# Side-chain requirements of a minibinder against a Ktedonobacteraceae polyketide cyclase family protein

The target was a Ktedonobacteraceae protein of the polyketide cyclase / dehydrase and lipid transport family, or possibly one domain of it. The site combined a largely hydrophobic helical stretch with neighbouring strands and loops.

Target sequence: MKVVKTVLIKRPIEDVFTYVTDMKKVTEWTPASEIRQIGSGPICVGACYWQAGEFFGRRLEFTTEITQYEAPRQFGLKSLTGPVTLETLMLFEPSGENTRVTMTGEGEPGGLFKFARSLVSSMLDKQLDAQLEKLKRRLEQDS

Starting sequence of the 90-residue minibinder: SNVPFDELVEILANAVKEFDKYSAGKESKEKAAYEKAKKKFLKAYAKGKATKKQMIDVANAIIAFLKPKKGKMGDELGLLALMLVVALNQ

Folding the sequences together gives this model.
Amino acid sequence: MKVVKTVLIKRPIEDVFTYVTDMKKVTEWTPASEIRQIGSGPICVGACYWQAGEFFGRRLEFTTEITQYEAPRQFGLKSLTGPVTLETLMLFEPSGENTRVTMTGEGEPGGLFKFARSLVSSMLDKQLDAQLEKLKRRLEQDS
Amino acid sequence: SNVPFDELVEILANAVKEFDKYSAGKESKEKAAYEKAKKKFLKAYAKGKATKKQMIDVANAIIAFLKPKKGKMGDELGLLALMLVVALNQ
């Protein structure tokens, strides 16, 4: 299954990319409430993170790995653990002085969720919408 | 967009089948409450007349039964039931 979302953010591309890739700020715009790097080193392809957050009123924990990192145009992640495998890619394009962000979420439901594909897809769609709207609000309110 | 109601009915019907397998032989007051809610839902489901309330009652009973329990199947059934409640309240 695949969900694609696009938003226009009234900030320069470097500001948007820097905020999105600042892992200390991920808790400001995503459902994550905690994040820690697994291992050490700079942000790059292959860097891994443990995260925890609330989804549908339940605490979920998962680990992720950076799969794409090309400043200021691309940032990608994949889940290594968790209830559903998910790959996320964010593309950043200048639009005048603003930034167009396209976020793609792609995953395959397993186990019991195989017969609930439409429900899982609907929930992912809503989650990505909420995340992008929050990202836009955070970036635009801080001038 | 929202999942059509008819699809949610079928997803819940399948979840009931899987939960019956998981909970077989596991007696409790939560299981008894589930059985009561399930009977109302399945009777209406057979007539193509399942209601939102009946579906939420079954899903909540599954969640209540699974609250103290652990395991992969229990975790998946619990999450699926929560997702159904969220979708039905949209």

On the target, the helical stretch ran from Leu112 to Lys126, with Phe55, Phe56, Arg58, Leu60 and Pro83 alongside. The binder met this surface mainly through its N-terminus and helices 1 and 4. All structures and outcomes described here were computed, and none was measured in an experiment. Each mutant was made from, and compared with, the best design so far, termed the incumbent.

## The face against the target's helical stretch

The first mutant changed binder Leu84 to Ile, at a helix 4 position that rested on target Leu119. In this variant, the binder's predicted hold on the target was essentially unchanged, and the starting design remained the incumbent. Ile84 only grazed Leu119, but binder Leu8 now met that residue and binder Gln90 hydrogen-bonded to target Lys126, which may have compensated.

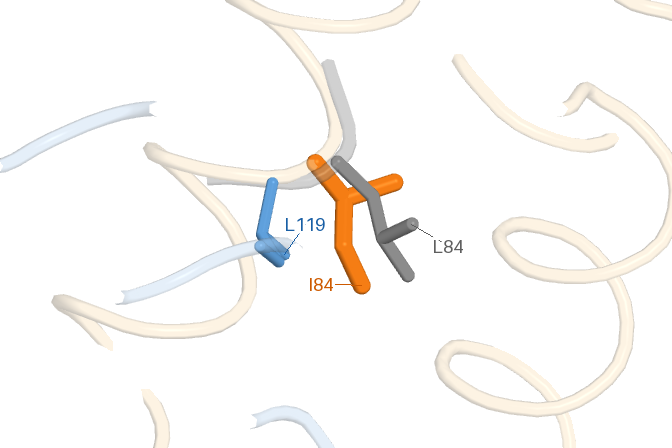
Binder Leu84 to Ile beside target Leu119, with the old side chain in gray, the new one in orange and the target in blue. Dashes in these pictures mark polar contacts in a single prediction; the discussion ignores those that don't recur across predictions.

Glu76 to Asp, Leu80 to Tyr and Val86 to Pro were combined in binder helix 4. Glu76 had hydrogen-bonded to the backbone of target Leu112 and lain against Leu112 and Phe113; Leu80 had touched target Phe113, and Val86 target Phe56 and Met123. Upon these replacements, the complex was predicted to form about as readily, and none was kept. Asp76 lost the hydrogen bond and Pro86 lost Met123, whereas Tyr80 spread across target Leu112, Phe113 and Ala116. The larger ring may have offset those losses.

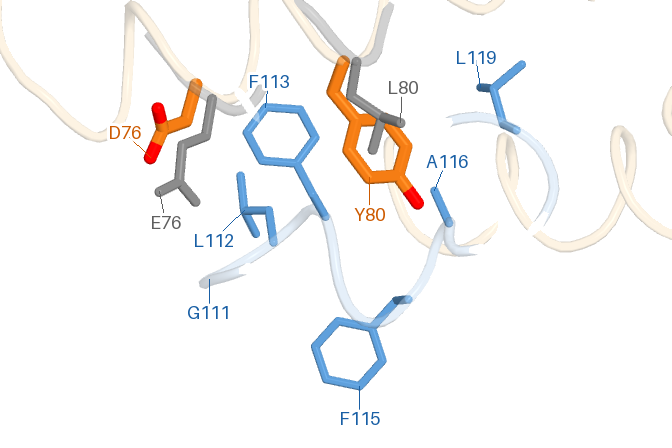
Binder Leu80 to Tyr and Glu76 to Asp, with target residues including Leu112, Phe113 and Ala116.

Binder Leu80 to Ala was then paired with Ala87 to Gly, altering the contact with target Phe113 and a position just within reach of target Leu119 and Met123. The variant's predicted affinity decreased. Ala80 scarcely reached Phe113, and binder Glu76 no longer packed against target Leu112. Reduced hydrophobic cover could account for this, as could the flexibility that glycine brings to a helix.

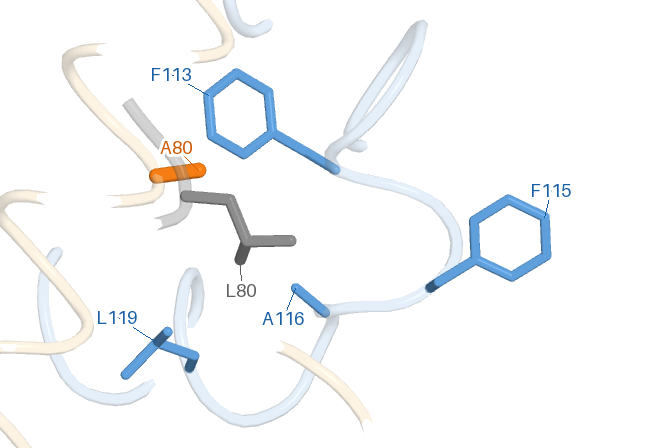
Binder Leu80 to Ala, with target Phe113, Phe115, Ala116 and Leu119.

The next mutant carried Leu8 to Ala, Glu18 to Asn and Leu77 to Pro. Binder Leu8 had brushed target Leu119, while Glu18 and Leu77 both lay against target Leu112. Against the incumbent, its computed binding was far weaker. Both Leu112 contacts survived, and the losses, at position 8 and between binder Gln90 and target Lys126, seemed modest for such an effect. Proline, which lacks a backbone amide hydrogen, may have destabilised helix 4, although it was not tested alone.

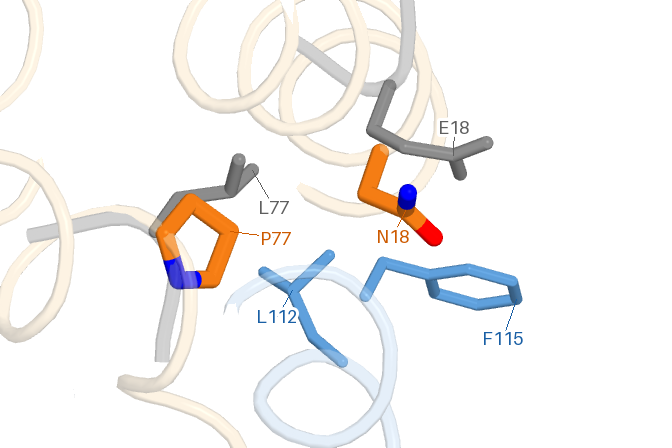
Binder Glu18 to Asn and Leu77 to Pro, with target Leu112 and Phe115.

Binder Ile11 to Ala, Leu84 to Met and Val86 to Leu were made together. Ile11 had covered target Ala116 and Leu119, Leu84 had shared Leu119, and Val86 had spanned target Phe56 and Met123. For this variant, the modelled strength of binding shrank sharply. Ala11 kept only Ala116, Met84 hardly met Leu119 and Leu86 kept only Phe56, while binder Asn2 lost its hydrogen bond to target Lys126. Looser packing along the target's hydrophobic helical face was the likely cause.

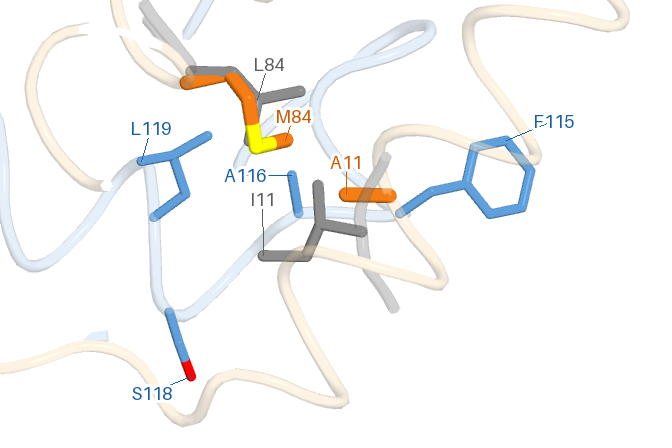
Binder Ile11 to Ala and Leu84 to Met, with target Phe115, Ala116, Ser118 and Leu119.

Leu84 to Phe, alone, placed an aromatic ring where the leucine had met target Leu119. The binder with this replacement roughly matched the incumbent in predicted binding and was not retained. Phe84 kept the contact, but binder Ile11 lost its own with Leu119, suggesting that added bulk merely redistributed the packing.

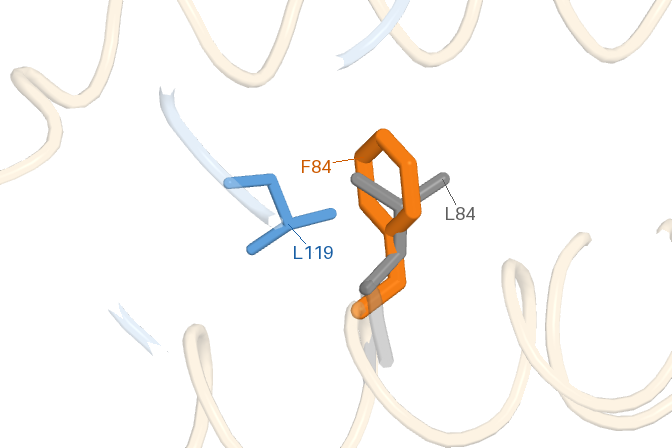
Binder Leu84 to Phe beside target Leu119.

Val3 to Ala and Glu18 to Asp shortened binder side chains that had touched, respectively, target Ser118 and Leu119, and target Leu112. In this variant, the binder's hold on the target was predicted to be weaker. Ala3 gave up Leu119, which binder Leu8 took up, and Asp18 stayed on Leu112. Either the smaller hydrophobic surface or aspartate's poorer helix propensity may have been responsible.

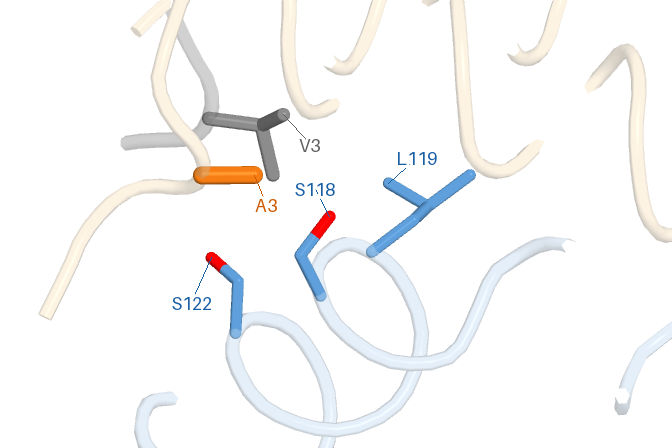
Binder Val3 to Ala, with target Ser118, Leu119 and Ser122.

## Helix 4 beside target Arg58

Binder Leu82 to Arg altered a helix 4 residue that had leaned on target Arg58. Upon this replacement, the complex was predicted to form more readily, and the mutant became the incumbent. Arg82 lay against target Phe56 as well as Arg58. Its long chain and flat guanidinium group may have suited this partly aromatic, partly polar surface better than leucine did, despite the neighbouring positive charge.

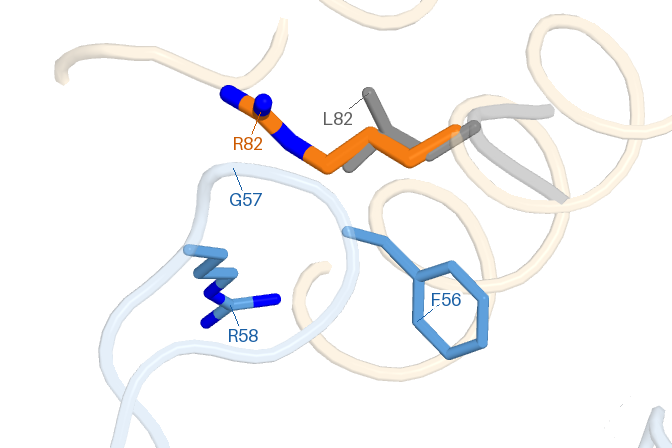
Binder Leu82 to Arg, with target Phe56, Gly57 and Arg58.

Gly74 to Ala and Leu77 to Tyr followed in the same binder helix, where Gly74 had made no lasting contact and Leu77 had touched target Leu112. The variant's computed affinity increased, and both replacements were carried forward. Tyr77 stayed on Leu112 and Ala74 only skimmed target Arg58. Elsewhere, binder Leu66 and Lys69 gained backbone hydrogen bonds to Arg58 and binder Asp75 met target Leu60, although some packing was lost, including that of binder Val3 on target Leu119. Alanine may have steadied the helix, or tyrosine may have adjusted its seating; their effects were not separated.

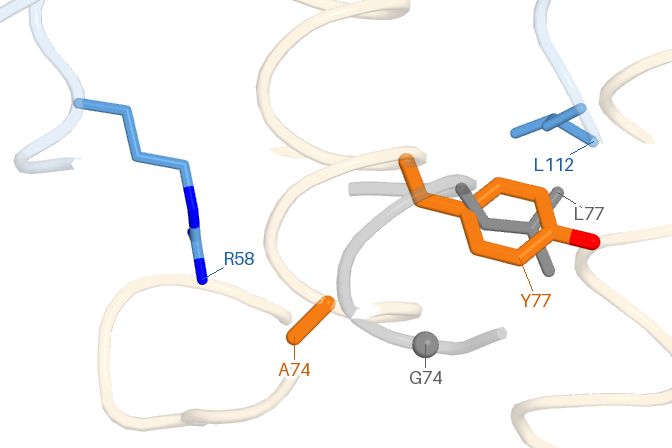
Binder Leu77 to Tyr and Gly74 to Ala, with target Arg58 and Leu112.

## Around the target's phenylalanines

Binder Asn14 to Asp was combined with Ala87 to Met. Asn14, in helix 1, had rested on target Phe115, and Ala87 had lightly touched target Leu119 and Met123. Relative to the incumbent, predicted binding was weaker. Asp14 retained Phe115 and Met87 settled against Leu119, but binder Gln90 no longer packed against target Lys126. A charge beside an aromatic ring, or crowding near the end of helix 4, could have outweighed the new contact.

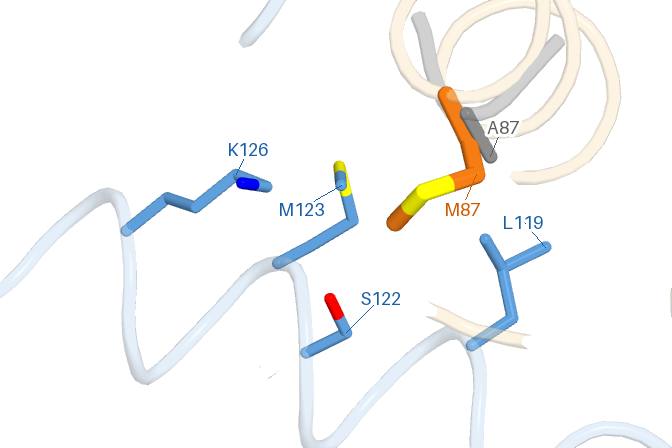
Binder Ala87 to Met, with target Leu119, Ser122, Met123 and Lys126.

Another mutant brought together binder Asn14 to Leu, Leu79 to Glu and Gln90 to Tyr. Leu79 had nestled among target Phe55, Phe56, Pro83 and Phe113, while Asn14 and Gln90 had touched target Phe115 and Lys126, respectively. For this variant, the expected strength of binding shrank greatly. Leu14 and Tyr90 kept their partners, but Glu79 retained only Phe113. The backbone hydrogen bonds to target Arg58 disappeared, and binder Arg82 lay close to that like charge. A carboxylate in a hydrophobic pocket was the most plausible cause, though it was not isolated.

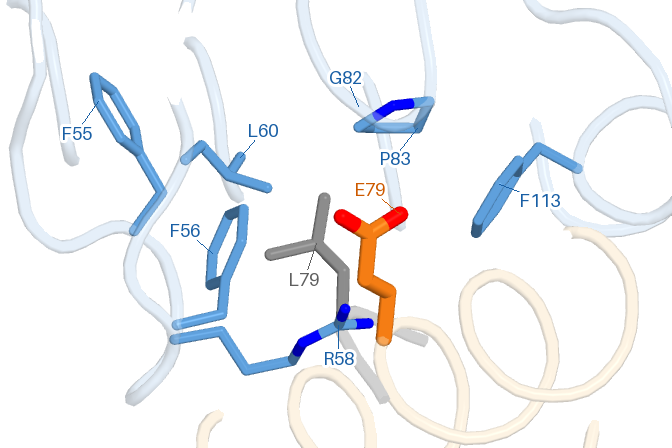
Binder Leu79 to Glu, with target residues including Phe55, Phe56, Pro83 and Phe113.

Glu18 to Val and Lys69 to Asp changed the helix 1 contact with target Leu112 and a binder loop residue whose backbone bonded to target Arg58. The binder with these replacements was predicted to underperform the incumbent. Val18 added target Phe115 and Asp69 preserved the bond, while binder Leu80 lost target Phe113. With gains as well as a loss, the contacts did not clearly explain the result.

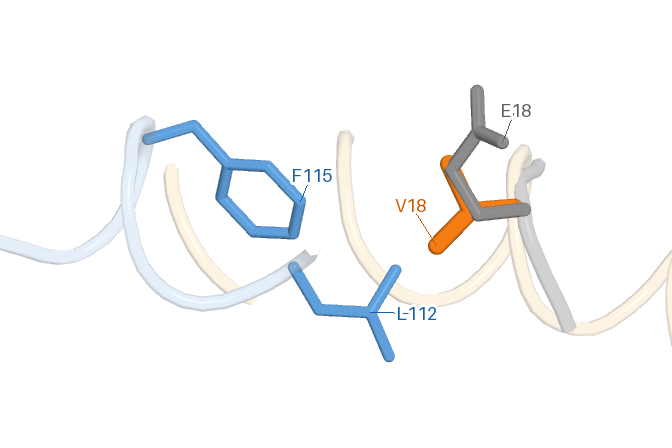
Binder Glu18 to Val, with target Leu112 and Phe115.

## Helices 3 and 4 at the target's strands

Binder Ile63 to Met and Leu66 to Val, in helix 3, accompanied Arg82 to Gly. Ile63 had lacked a stable contact, and the Leu66 backbone had bonded to target Arg58. Arg82 had lain along target Phe56, Gly57 and Arg58, hydrogen-bonding to the Phe56 backbone. In this variant, the binder's modelled hold was stronger, and it became the incumbent. Met63 and Gly82 only grazed Phe56, and Val66 kept the backbone bond. Binder Met73 reached target Leu112, and binder Asp75 reached target Pro83. Arginine, though preferred to leucine, may still have carried an electrostatic cost beside Arg58 that glycine avoided, but the helix 3 replacements could equally have contributed.

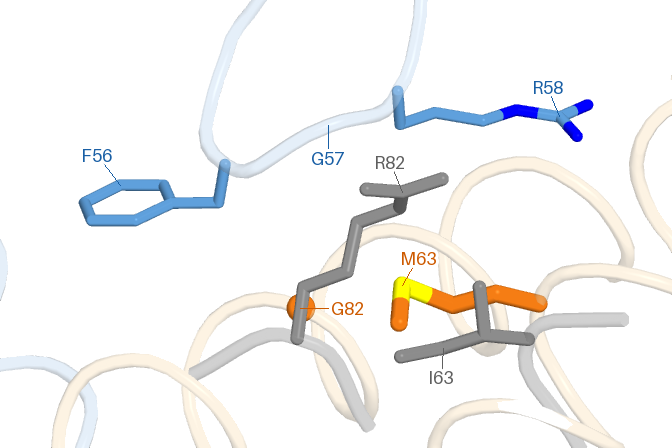
Binder Arg82 to Gly and Ile63 to Met, with target Phe56, Gly57 and Arg58.

Binder Lys69 to Arg and Tyr77 to Phe revisited residues that engaged target Arg58 and Leu112, respectively. Upon these replacements, the modelled complex formed about as readily, so the incumbent stood. Both contacts persisted, consistent with position 69 bonding through its backbone and with the tyrosine hydroxyl adding little.

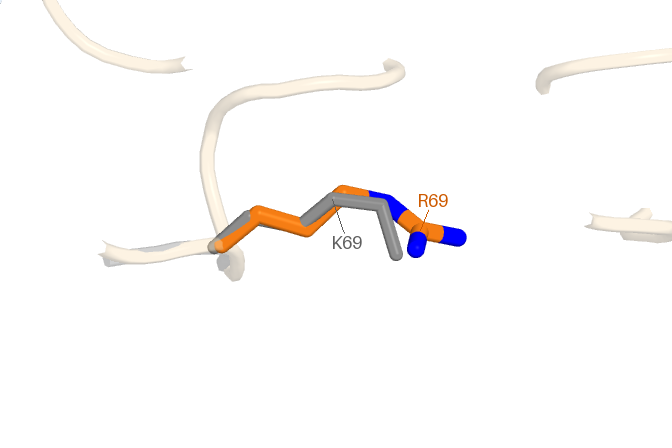
Binder Lys69 to Arg, with no target residue near enough to be drawn.

Glu7 to Asp, Val66 to Leu and Asp75 to Glu were next made in the binder. Glu7 had hydrogen-bonded to target Ser118, and the Val66 backbone to target Arg58. Asp75 had formed a salt bridge with Arg58 while touching target Leu60 and Pro83. The variant's predicted affinity decreased steeply. None of the new residues held a steady contact, and binder Lys69 also lost its bond to Arg58. Because Leu66 had supported the backbone bond in earlier designs, the altered lengths of the acidic side chains seemed the likelier cause, polar interactions being sensitive to geometry.

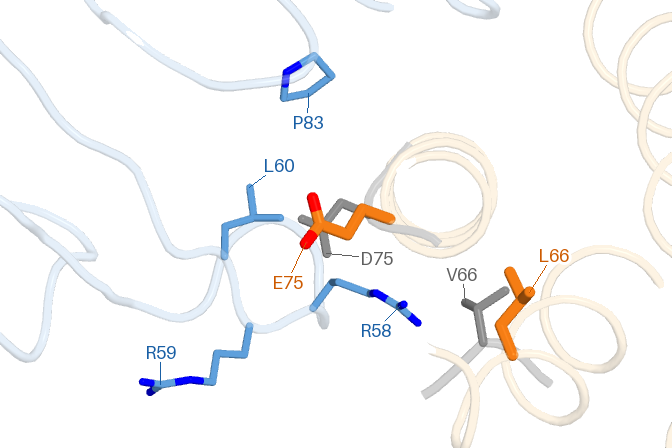
Binder Asp75 to Glu and Val66 to Leu, with target Arg58, Arg59, Leu60 and Pro83.

## Contacts with target Leu112 and Leu119

Binder Tyr77 to Ile exchanged the ring on target Leu112 for a branched aliphatic group. Compared with the incumbent, computed binding was about equivalent, and tyrosine was retained. Ile77 still met Leu112, and binder Glu18 gained target Phe115. Position 77 therefore appeared to accept hydrophobic side chains whether or not they were aromatic.

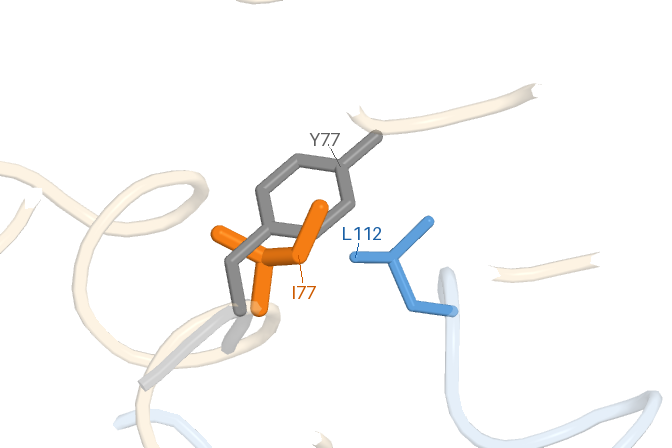
Binder Tyr77 to Ile beside target Leu112.

Binder Ile11 to Glu changed the helix 1 residue lying over target Ala116 and Leu119. For this variant, the predicted strength of binding shrank. Glu11 kept only Ala116, and although binder Leu8 met Leu119, binder Asn14 lost target Phe115 and binder Gln90 lost its hydrogen bond to target Lys126. Together with the earlier mutant containing Ala11, this suggested a need for a sizeable nonpolar side chain here.

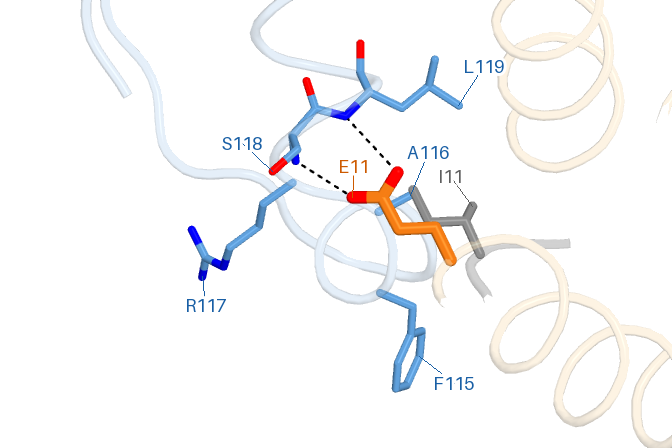
Binder Ile11 to Glu, with target residues including Phe115, Ala116 and Leu119.

## The interface as a whole

The best design was the mutant that introduced Ile63 to Met, Leu66 to Val and Arg82 to Gly (originally Leu82), having inherited Gly74 to Ala and Leu77 to Tyr. It was predicted to bind far better than the starting design, and its interface was modelled with confidence.

Final sequence: SNVPFDELVEILANAVKEFDKYSAGKESKEKAAYEKAKKKFLKAYAKGKATKKQMIDVANAIMAFVKPKKGKMADEYGLLAGMLVVALNQ

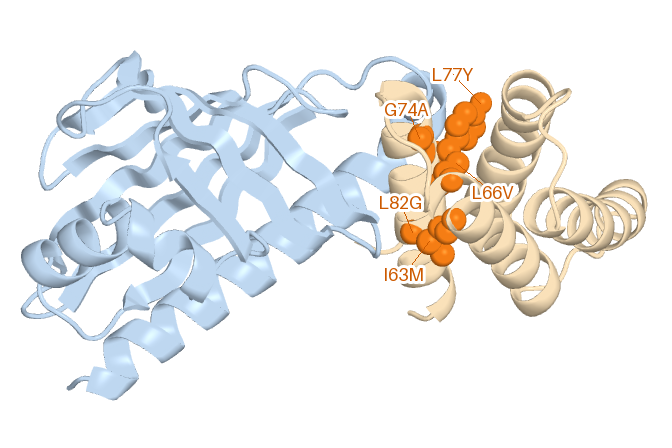
The final complex, with the target in pale blue, the binder in pale orange and the side chains that differ from the start as orange spheres.

The predictions favoured a hydrophobic centre, with binder Leu79 among target Phe55, Phe56, Leu60, Pro83 and Phe113, and binder Ile11 over target Ala116 and Leu119. Binder Met83, which was never varied, and Val86 extended this surface across target Phe56 and Met123. Other binder positions were more permissive: 84 accepted Leu, Ile or Phe, 77 accepted Tyr, Phe or Ile, and 80 accepted Leu or, in combination, Tyr.

At the polar margins, the predictions favoured holding target Arg58 with binder Asp75 and the backbones of binder residues 66 and 69, with Ala74 and Gly82 nearby. The best design also kept hydrogen bonds from binder Glu7 to target Ser118, and from binder Asn2 and Gln90 to target Lys126.

The feature most directly disfavoured was a negative charge at binder position 11. On the less certain evidence of combined replacements, the predictions also argued against a carboxylate at binder position 79, alanine at 3, 11 or 80, proline at 77, glycine or methionine at 87, replacing Glu18, and changing the length of the acidic side chains at 7 and 75.